The binder, a 94-residue helical minibinder, covered a mixed surface on a metal-binding protein from Phenylobacterium: strands carrying hydrophobic side chains and arginines, neighboring loops, and a helical segment presenting an aspartate. Nothing here was measured; the structures and every verdict on binding are computed predictions.

Target sequence: MKDLSRRDAIWALVIAGLAPARALAESPFTVYRTAGCQCCQAWVSQMESAGYRPRTVIVDDLADVRLRYKIPADLAACHTAVIHGYVVEGHVPAEDVKALLRQRPQAIGIAVPGMPAGAPGMEQADGSREAFITLLLLDGGRRRIFARH

Starting binder: DFRRFLRRFRRYLTEENYRRFRRRKRRYLRLILQSKNDDVDDELYPGYIAALIFEQLYRRFGNYDPDDFSDNDRDFRRFFRRFRRYYPYFRRFR

The two are predicted to dock like this:
């Protein structure tokens, strides 16, 4: 009887104090997209391969999501992701998401303008690719180049 | 007046102009990539984004009859409103 009580107390301490508390503090990785968007699904799969755990939310129209998260209309993409309070708009490479979360800048998030051929989720059958940039989205509509690809 | 501008702009959604804007896109991007300055250039960056917008507009609306613009063509007006800040760049396109 008392040996079982000690194991129960030890088990409760481990749950409350150490590993589960850190896991519960992680922000979700949410991806808003429309149904049937294959390039969106391909992008989500690449985030999974990079070790992220995105949760997909199907919406009829991304306009309300973009307004809610203050995403500039000229940078609107086919999907909008949110992780650790940052927006990740469009076909952003996983390495840029990693760099964003490492740097933790005071910003809305990052975005890839357009749908560049060869960006994550935009891979071409013939292997062709376009160069592209990832932008850092700052308060007040300001922007900087975050990464060059 | 905005409707009149949109009707004129739809006439610019041609294969010739699509090729012109794709060339501009490549030039702007090359210069941006060669620059090590991460501050957005006031001329290069808006030009690059305007070219990307033109590509999106052409892919989506390039097959529409430019003379068949009506009040029910709300998709075109709604889509273009997203890019109003780039109107000066499109106006200068000749």
């Amino acid at each position: 009887m008392k040996d079982l009580s000690r194991r129960d107390a030890i088990w409760a301490l481990v749950i409350a104090g150490l590993a589960p508390a850190r896991a519960l503090a992680e922000s979700p990785f949410t991806v808003y997209r429309t149904a049937g968007c294959q390039c969106c699904q391909a992008w989500v799969s690449q985030m999974e391969s990079a070790g992220y755990r995105p949760r997909t939310v199907i919406v009829d129209d991304l306009a309300d999501v973009r307004l809610r998260y203050k995403i500039p209309a000229d940078l609107a993409a086919c999907h909008t992701a949110v992780i650790h309070g940052y927006v990740v708009e469009g076909h952003v490479p996983a390495e840029d998401v990693k760099a964003l979360l490492r740097q933790r800048p005071q910003a809305i998030g990052i975005a890839v303008p357009g749908m560049p051929a060869g960006a994550p989720g935009m891979e071409q059958a013939d292997g062709s690719r376009e160069a592209f940039i990832t932008l850092l989205l700052l308060d007040g509509g300001r922007r900087r180049i975050f990464a060059r690809h | 007046d905005f409707r009149r501008f949109l009707r004129r702009f739809r006439r610019y959604l041609t294969e010739e102009n699509y090729r012109r804007f794709r060339r501009r896109k490549r030039r702007y991007l090359r210069l941006i990539l060669q620059s090590k300055n991460d501050d957005v250039d006031d001329e290069l960056y808006p030009g690059y984004i305007a070219a990307l917008i033109f590509e999106q507009l052409y892919r989506r609306f390039g097959n529409y009859d430019p003379d068949d613009f009506s009040d029910n063509d709300r998709d075109f007006r709604r889509f273009f409103r997203r890019f109003r800040r780039y109107y000066p760049y499109f106006r200068r396109f000749r």

Binder helix 2 lay against target E130, A131 and R148, and the following loop ran along target R143–I145. Helix 3 covered the target's P113, I133 and L135, while helix 4 met its A73 and D74. Each step mutated the incumbent, the best design up to that point.

## Step 1: helices 3 and 4

Y45→M, I49→K and R78→E together were predicted to weaken binding. Binder Y45 had packed against target L135 and R143 and hydrogen-bonded to R143; methionine only grazed that arginine. K49 traded packing on target P113 for a salt bridge to D74, but brought its positive charge near R143. Position 78 stayed peripheral.

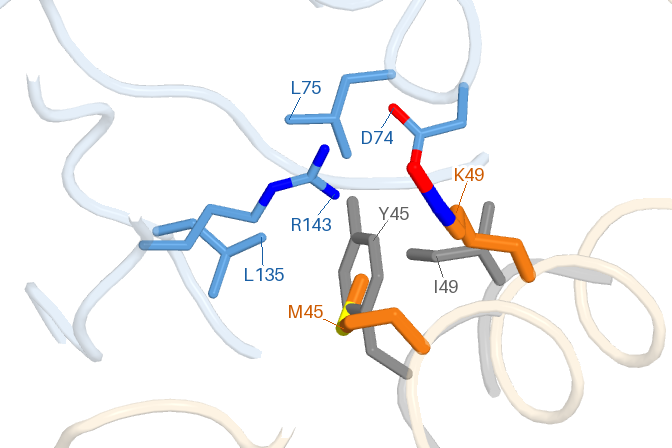
Y45→M and I49→K near target D74, L75, L135 and R143, with the old binder overlaid on the new pose (old side chains gray, new orange, target blue). Each close-up shows one of several predicted models, with close polar atoms joined by dashes; the text goes by what most predictions agree on, which may be fewer bonds.

## Step 2: the loop and helix 3

N37→D with P46→T outperformed the starting design in silico and became the incumbent. Binder residue 37 switched its backbone hydrogen bond from target R148 to R144, and binder D42 gained a salt bridge to target R143. Extra negative charge plausibly suited these arginines. Position 46 had no stable contact, though removing proline might have helped its helix.

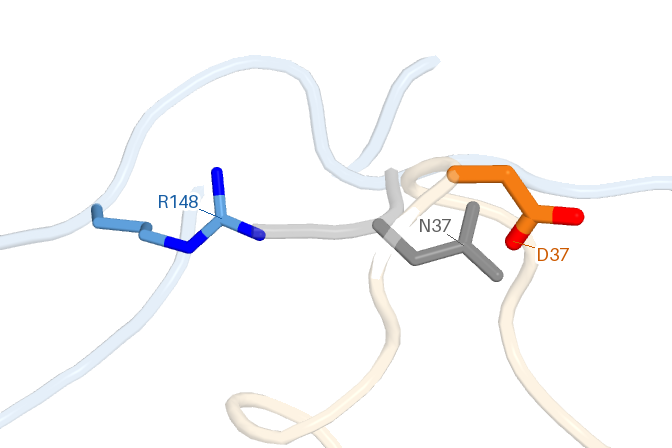
N37→D beside target R148.

## Step 3: helices 2 and 3

I32→Y, Y45→L and L52→Y gave a poorer predicted binder. Both new tyrosines widened their contacts, Y32 reaching target I133 and R148, and Y52 reaching G114 and P116. Leucine 45 still packed on target L135 and R143, but lost the incumbent tyrosine's packing on D74 and L75 and its hydrogen bond to D74, perhaps outweighing those gains.

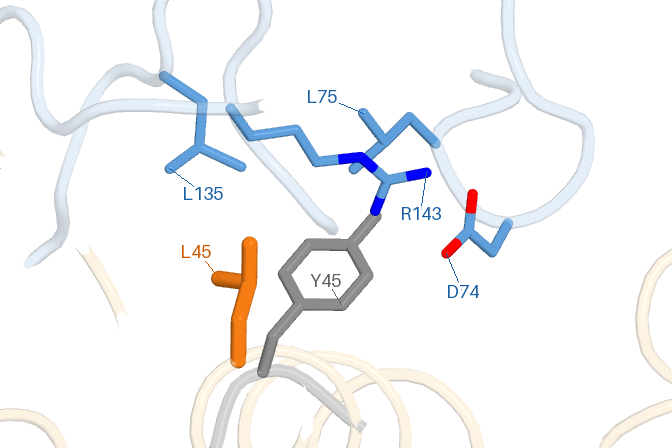
Y45→L among target D74, L75, L135 and R143.

## Step 4: the loop and helix 4

D38→Q, V40→E and F83→Y were predicted to weaken binding sharply. Binder D38 had paired backbones with target I145 and formed a salt bridge to R148; glutamine barely reached either. E40 gave up valine's packing on target R143 and R144 without finding a partner. Y83 still rested on target D74, so the loop was the likelier culprit.

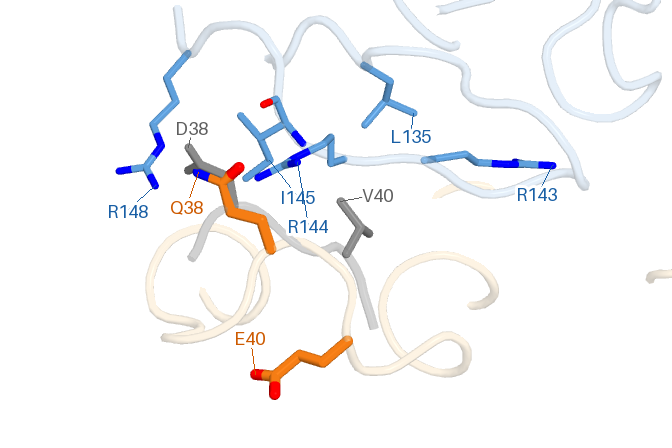
D38→Q and V40→E along target R143, R144, I145 and R148.

## Step 5: positions 35, 45 and 55

The combination of S35→A, Y45→H and E55→L underperformed badly in silico. Histidine 45 hydrogen-bonded to target R143 and packed against it, but let go of D74, L75 and L135, suggesting that the smaller ring could not span this site. Positions 35 and 55 had little or no contact before or after.

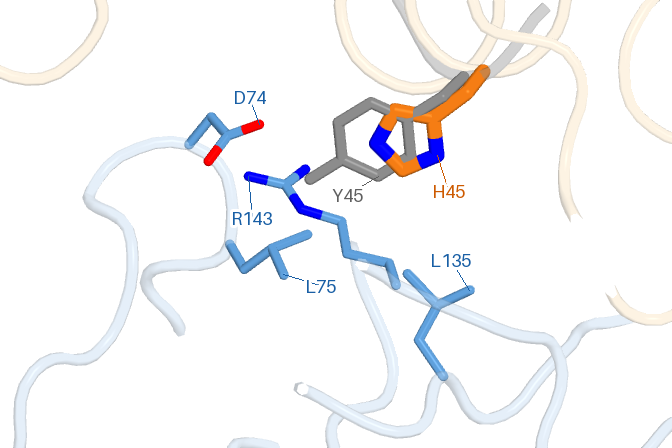
Y45→H with target D74, L75, L135 and R143.

## Step 6: positions 33 and 48

L33→A with Y48→M was predicted to be very harmful. Binder L33 had leaned on target R148, and Y48 had covered target P113 and I133. The variant could not be placed reliably, so lost hydrophobic packing was a reasonable but unconfirmed explanation, and neither mutation could be singled out.

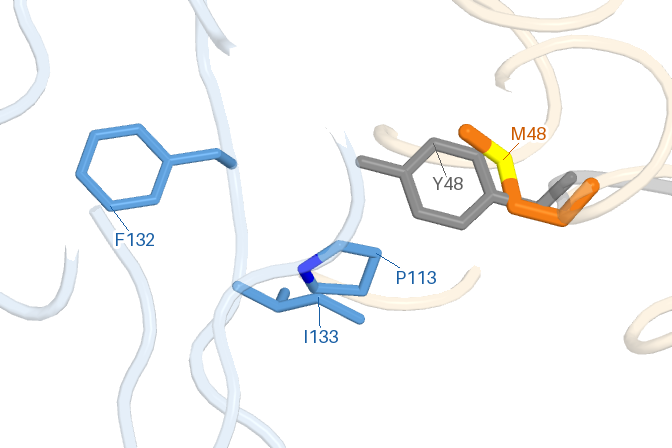
Y48→M near target P113, F132 and I133, with the variant overlaid on the earlier pose.

## Step 7: adjacent loop residues

D39→S and V40→L left predicted binding about unchanged, and the incumbent stayed. Serine lost the salt bridge to target R144, while leucine packed on target R143 and I145 instead of R143 and R144. Apparently that bridge was dispensable, and position 40 could accept a larger aliphatic side chain.

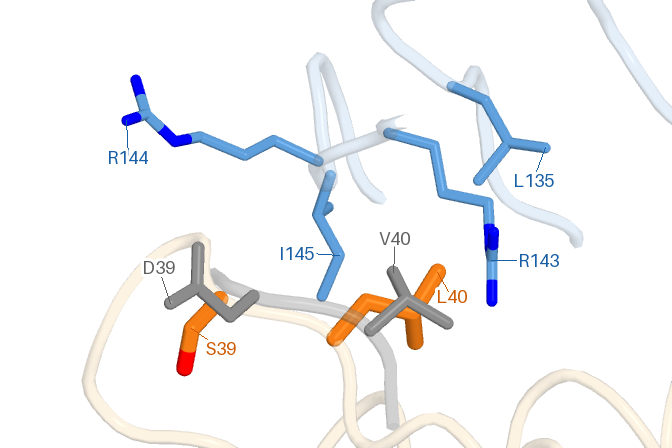
D39→S and V40→L beside target R143, R144 and I145.

## Step 8: positions 29 and 49

L29→Y with I49→K made a much poorer predicted binder. Binder L29 had sat on target A131 and I133, and I49 on target P113. No trustworthy pose emerged, leaving no new contacts to interpret. Tyrosine may have been too bulky, though lysine 49 had also featured in step 1.

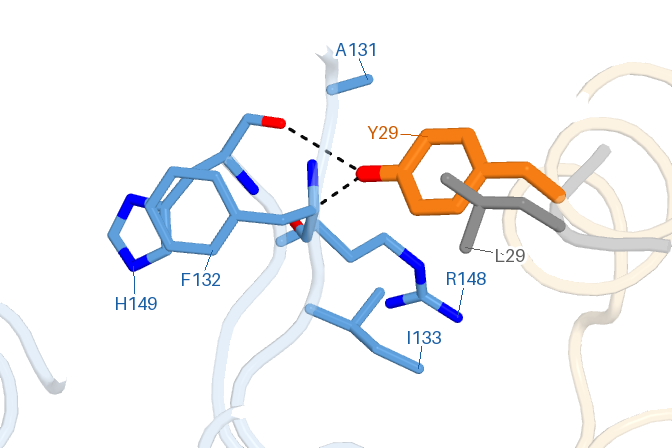
L29→Y near target A131, F132, I133 and R148.

## Step 9: helices 1 and 3

Y12→R and I49→M were predicted to strengthen binding, and both were carried forward. Methionine kept isoleucine's contact with target P113 and extended to D74 and L75, probably helped by its flexible, uncharged chain. Binder R82 also gained a hydrogen bond to the backbone of target A76. Position 12 had no steady contact, although an indirect contribution remained possible.

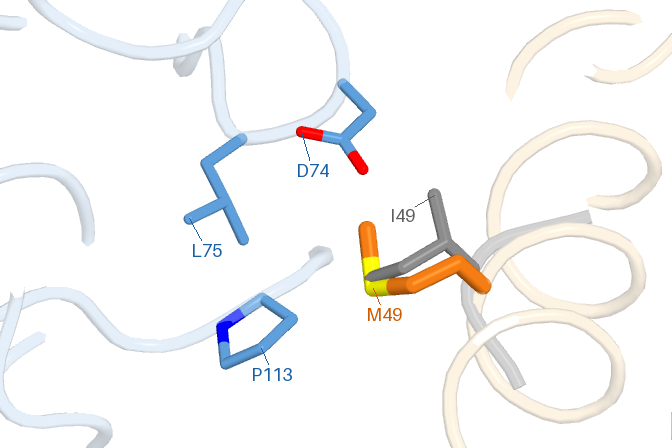
I49→M among target D74, L75 and P113.

## Step 10: three helices

L29→I, Q56→N and R85→Y were predicted to be harmless, without displacing the incumbent. Isoleucine 29 added target F132 to its packing on A131 and I133, while positions 56 and 85 hardly engaged the target. Gains and losses elsewhere, including binder Y48 leaving target I133, may have canceled out.

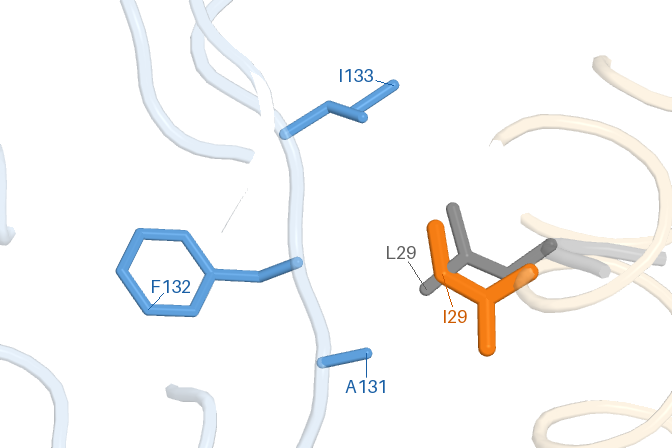
L29→I against target A131, F132 and I133.

## Step 11: positions 37 and 82

The variant carrying D37→V and R82→Q underperformed in silico. Binder R82 had hydrogen-bonded to the backbone of target A76, despite lying near the like-charged R66; the shorter glutamine only brushed that region. Valine 37 made marginal contacts, as aspartate had, but removed negative charge near the target's arginines, and binder D38 stopped packing on target I145.

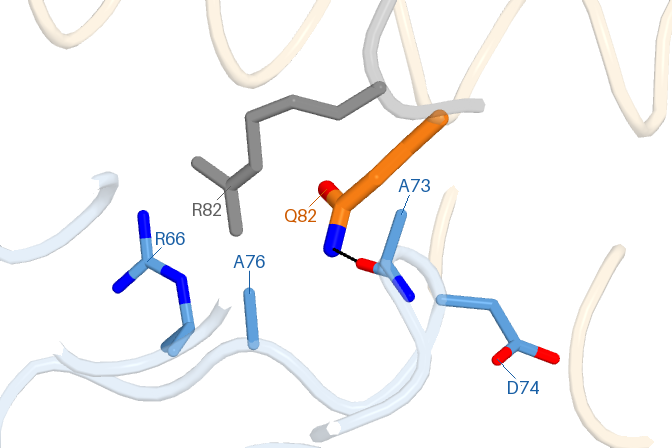
R82→Q near target R66, A73, D74 and A76.

## Step 12: positions 39 and 52

D39→E with L52→Y made no real difference to predicted binding and was not retained. Glutamate lost the salt bridge to target R144, again with little apparent cost. Tyrosine 52 spread from target P113 onto G114 and P116. Its tolerance here suggested that the trouble in step 3 lay with the other mutations.

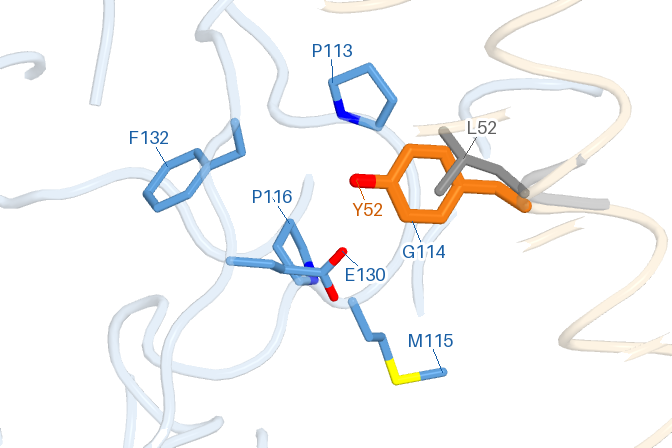
L52→Y over target P113, G114 and P116.

## Step 13: positions 25 and 49

K25→R and M49→H were jointly predicted to be harmful. Arginine preserved the salt bridge to target E130. Histidine stayed on target P113 but exchanged packing on D74 and L75 for hydrogen bonds to the backbones of D74 and G114. Binder D38 also lost its hold on target I145 and R148, which the new polar contacts seemingly could not repay.

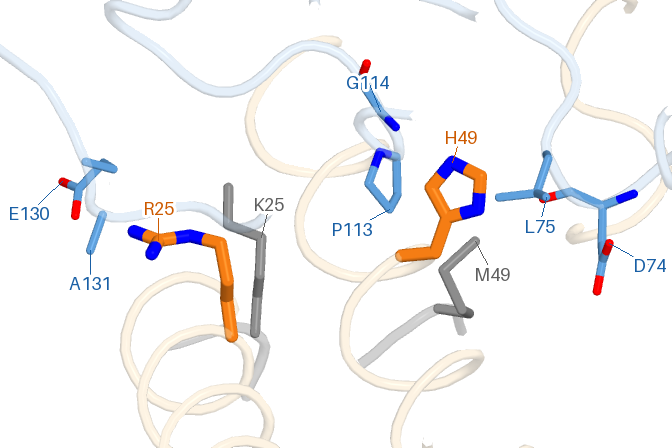
M49→H and K25→R with target D74, L75, P113, G114 and E130.

## Step 14: positions 36, 45 and 82

K36→H, Y45→R and R82→W produced a far poorer predicted binder. The pose shifted, and arginine 45 scarcely touched target L135 and R143, where tyrosine had packed; repulsion from R143 may have contributed. Tryptophan 82 rested on target A73 but lost the hydrogen bond to A76. Position 36 remained marginal.

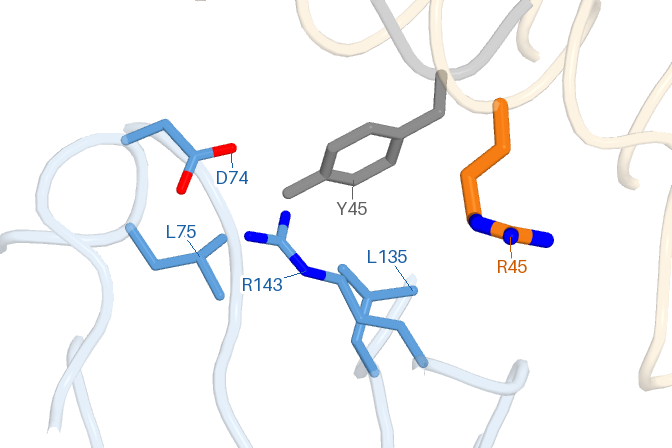
Y45→R near target D74, L75, L135 and R143.

## Step 15: positions 42, 49 and 82

D42→G, M49→Y and R82→E were predicted to weaken binding greatly. Glycine removed the salt bridge to target R143. Tyrosine 49 packed only on target D74, abandoning L75 and P113. Glutamate 82 turned a repulsion with target R66 into a salt bridge but lost the hydrogen bond to A76, so matching charges was evidently not enough.

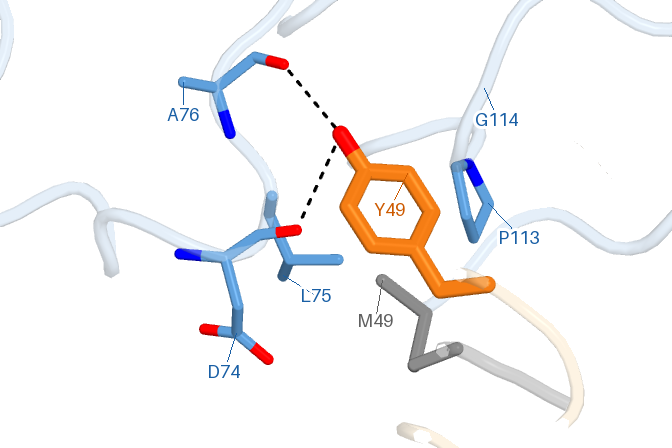
M49→Y near target D74, L75, A76 and P113.

## Step 16: helix 2 and the loop

With R22→E, L29→I and D42→G, the design outperformed the incumbent in silico and replaced it. Isoleucine 29 packed on target A131 and F132 rather than A131 and I133, and binder I32 and S35 gained backbone hydrogen bonds to target R148. Yet salt bridges to target E130 and R143 disappeared, and E22 faced a like charge in E130, so the contacts explained the gain poorly. Glycine 42 now seemed unlikely to account for step 15 alone.

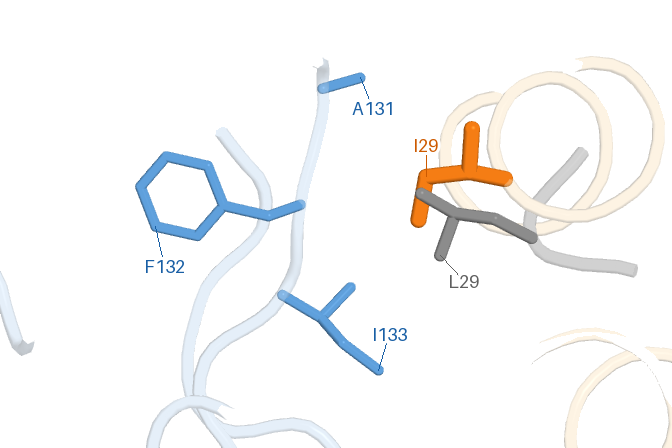
L29→I beside target A131, F132 and I133.

## Step 17: helix 1 and the loop

R3→E and K36→D were predicted to be neutral and were not kept. Position 3 had no steady contact, and residue 36 only skimmed target R148 with either charge, presumably too loosely to matter.

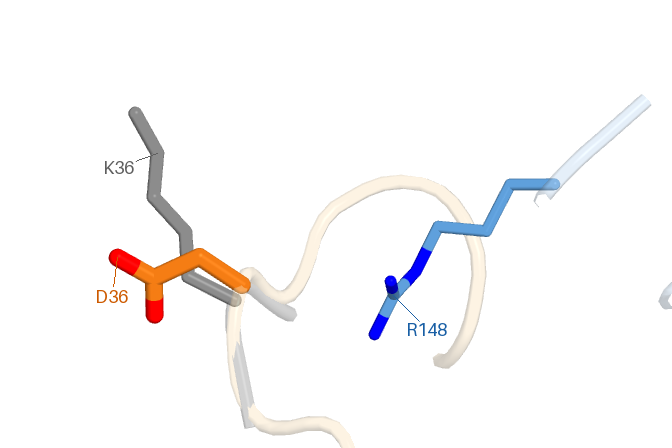
K36→D near target R148.

## The final design

The best design came from step 16 and carried Y12→R, R22→E, L29→I, N37→D, D42→G, P46→T and I49→M. It was a far better predicted binder than the start, with a confidently modelled interface.

Final binder: DFRRFLRRFRRRLTEENYRRFERRKRRYIRLILQSKDDDVDGELYTGYMAALIFEQLYRRFGNYDPDDFSDNDRDFRRFFRRFRRYYPYFRRFR

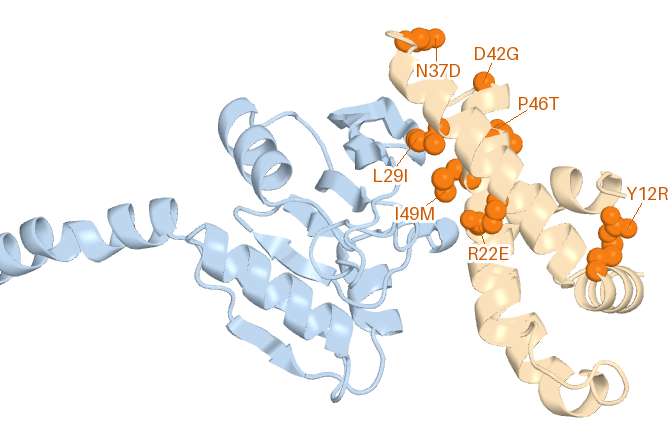
The final complex, with the target pale blue, the binder pale orange and side chains differing from the start as orange spheres.

Because mutations came in groups, the preferences at single positions remained inferences. The predictions favored hydrophobic cover for the target's P113 and A131–L135: an aliphatic residue at binder position 29, leucine at 33, tyrosines at 45 and 48, flexible methionine at 49, and leucine or tyrosine at 52. Along the target's arginine-rich strand, they favored aspartates at binder positions 37 and 38 and a nonpolar residue at 40. Binder K25 paired with target E130, while R82, F83 and Y86 held the segment around target D74.

The models argued against replacing binder Y45 or R82, placing lysine or a ring at 49, or disturbing D38's grip on target I145 and R148. Salt bridges from binder positions 39 and 42 appeared expendable, and new ones did not rescue designs that had surrendered packing or backbone hydrogen bonds.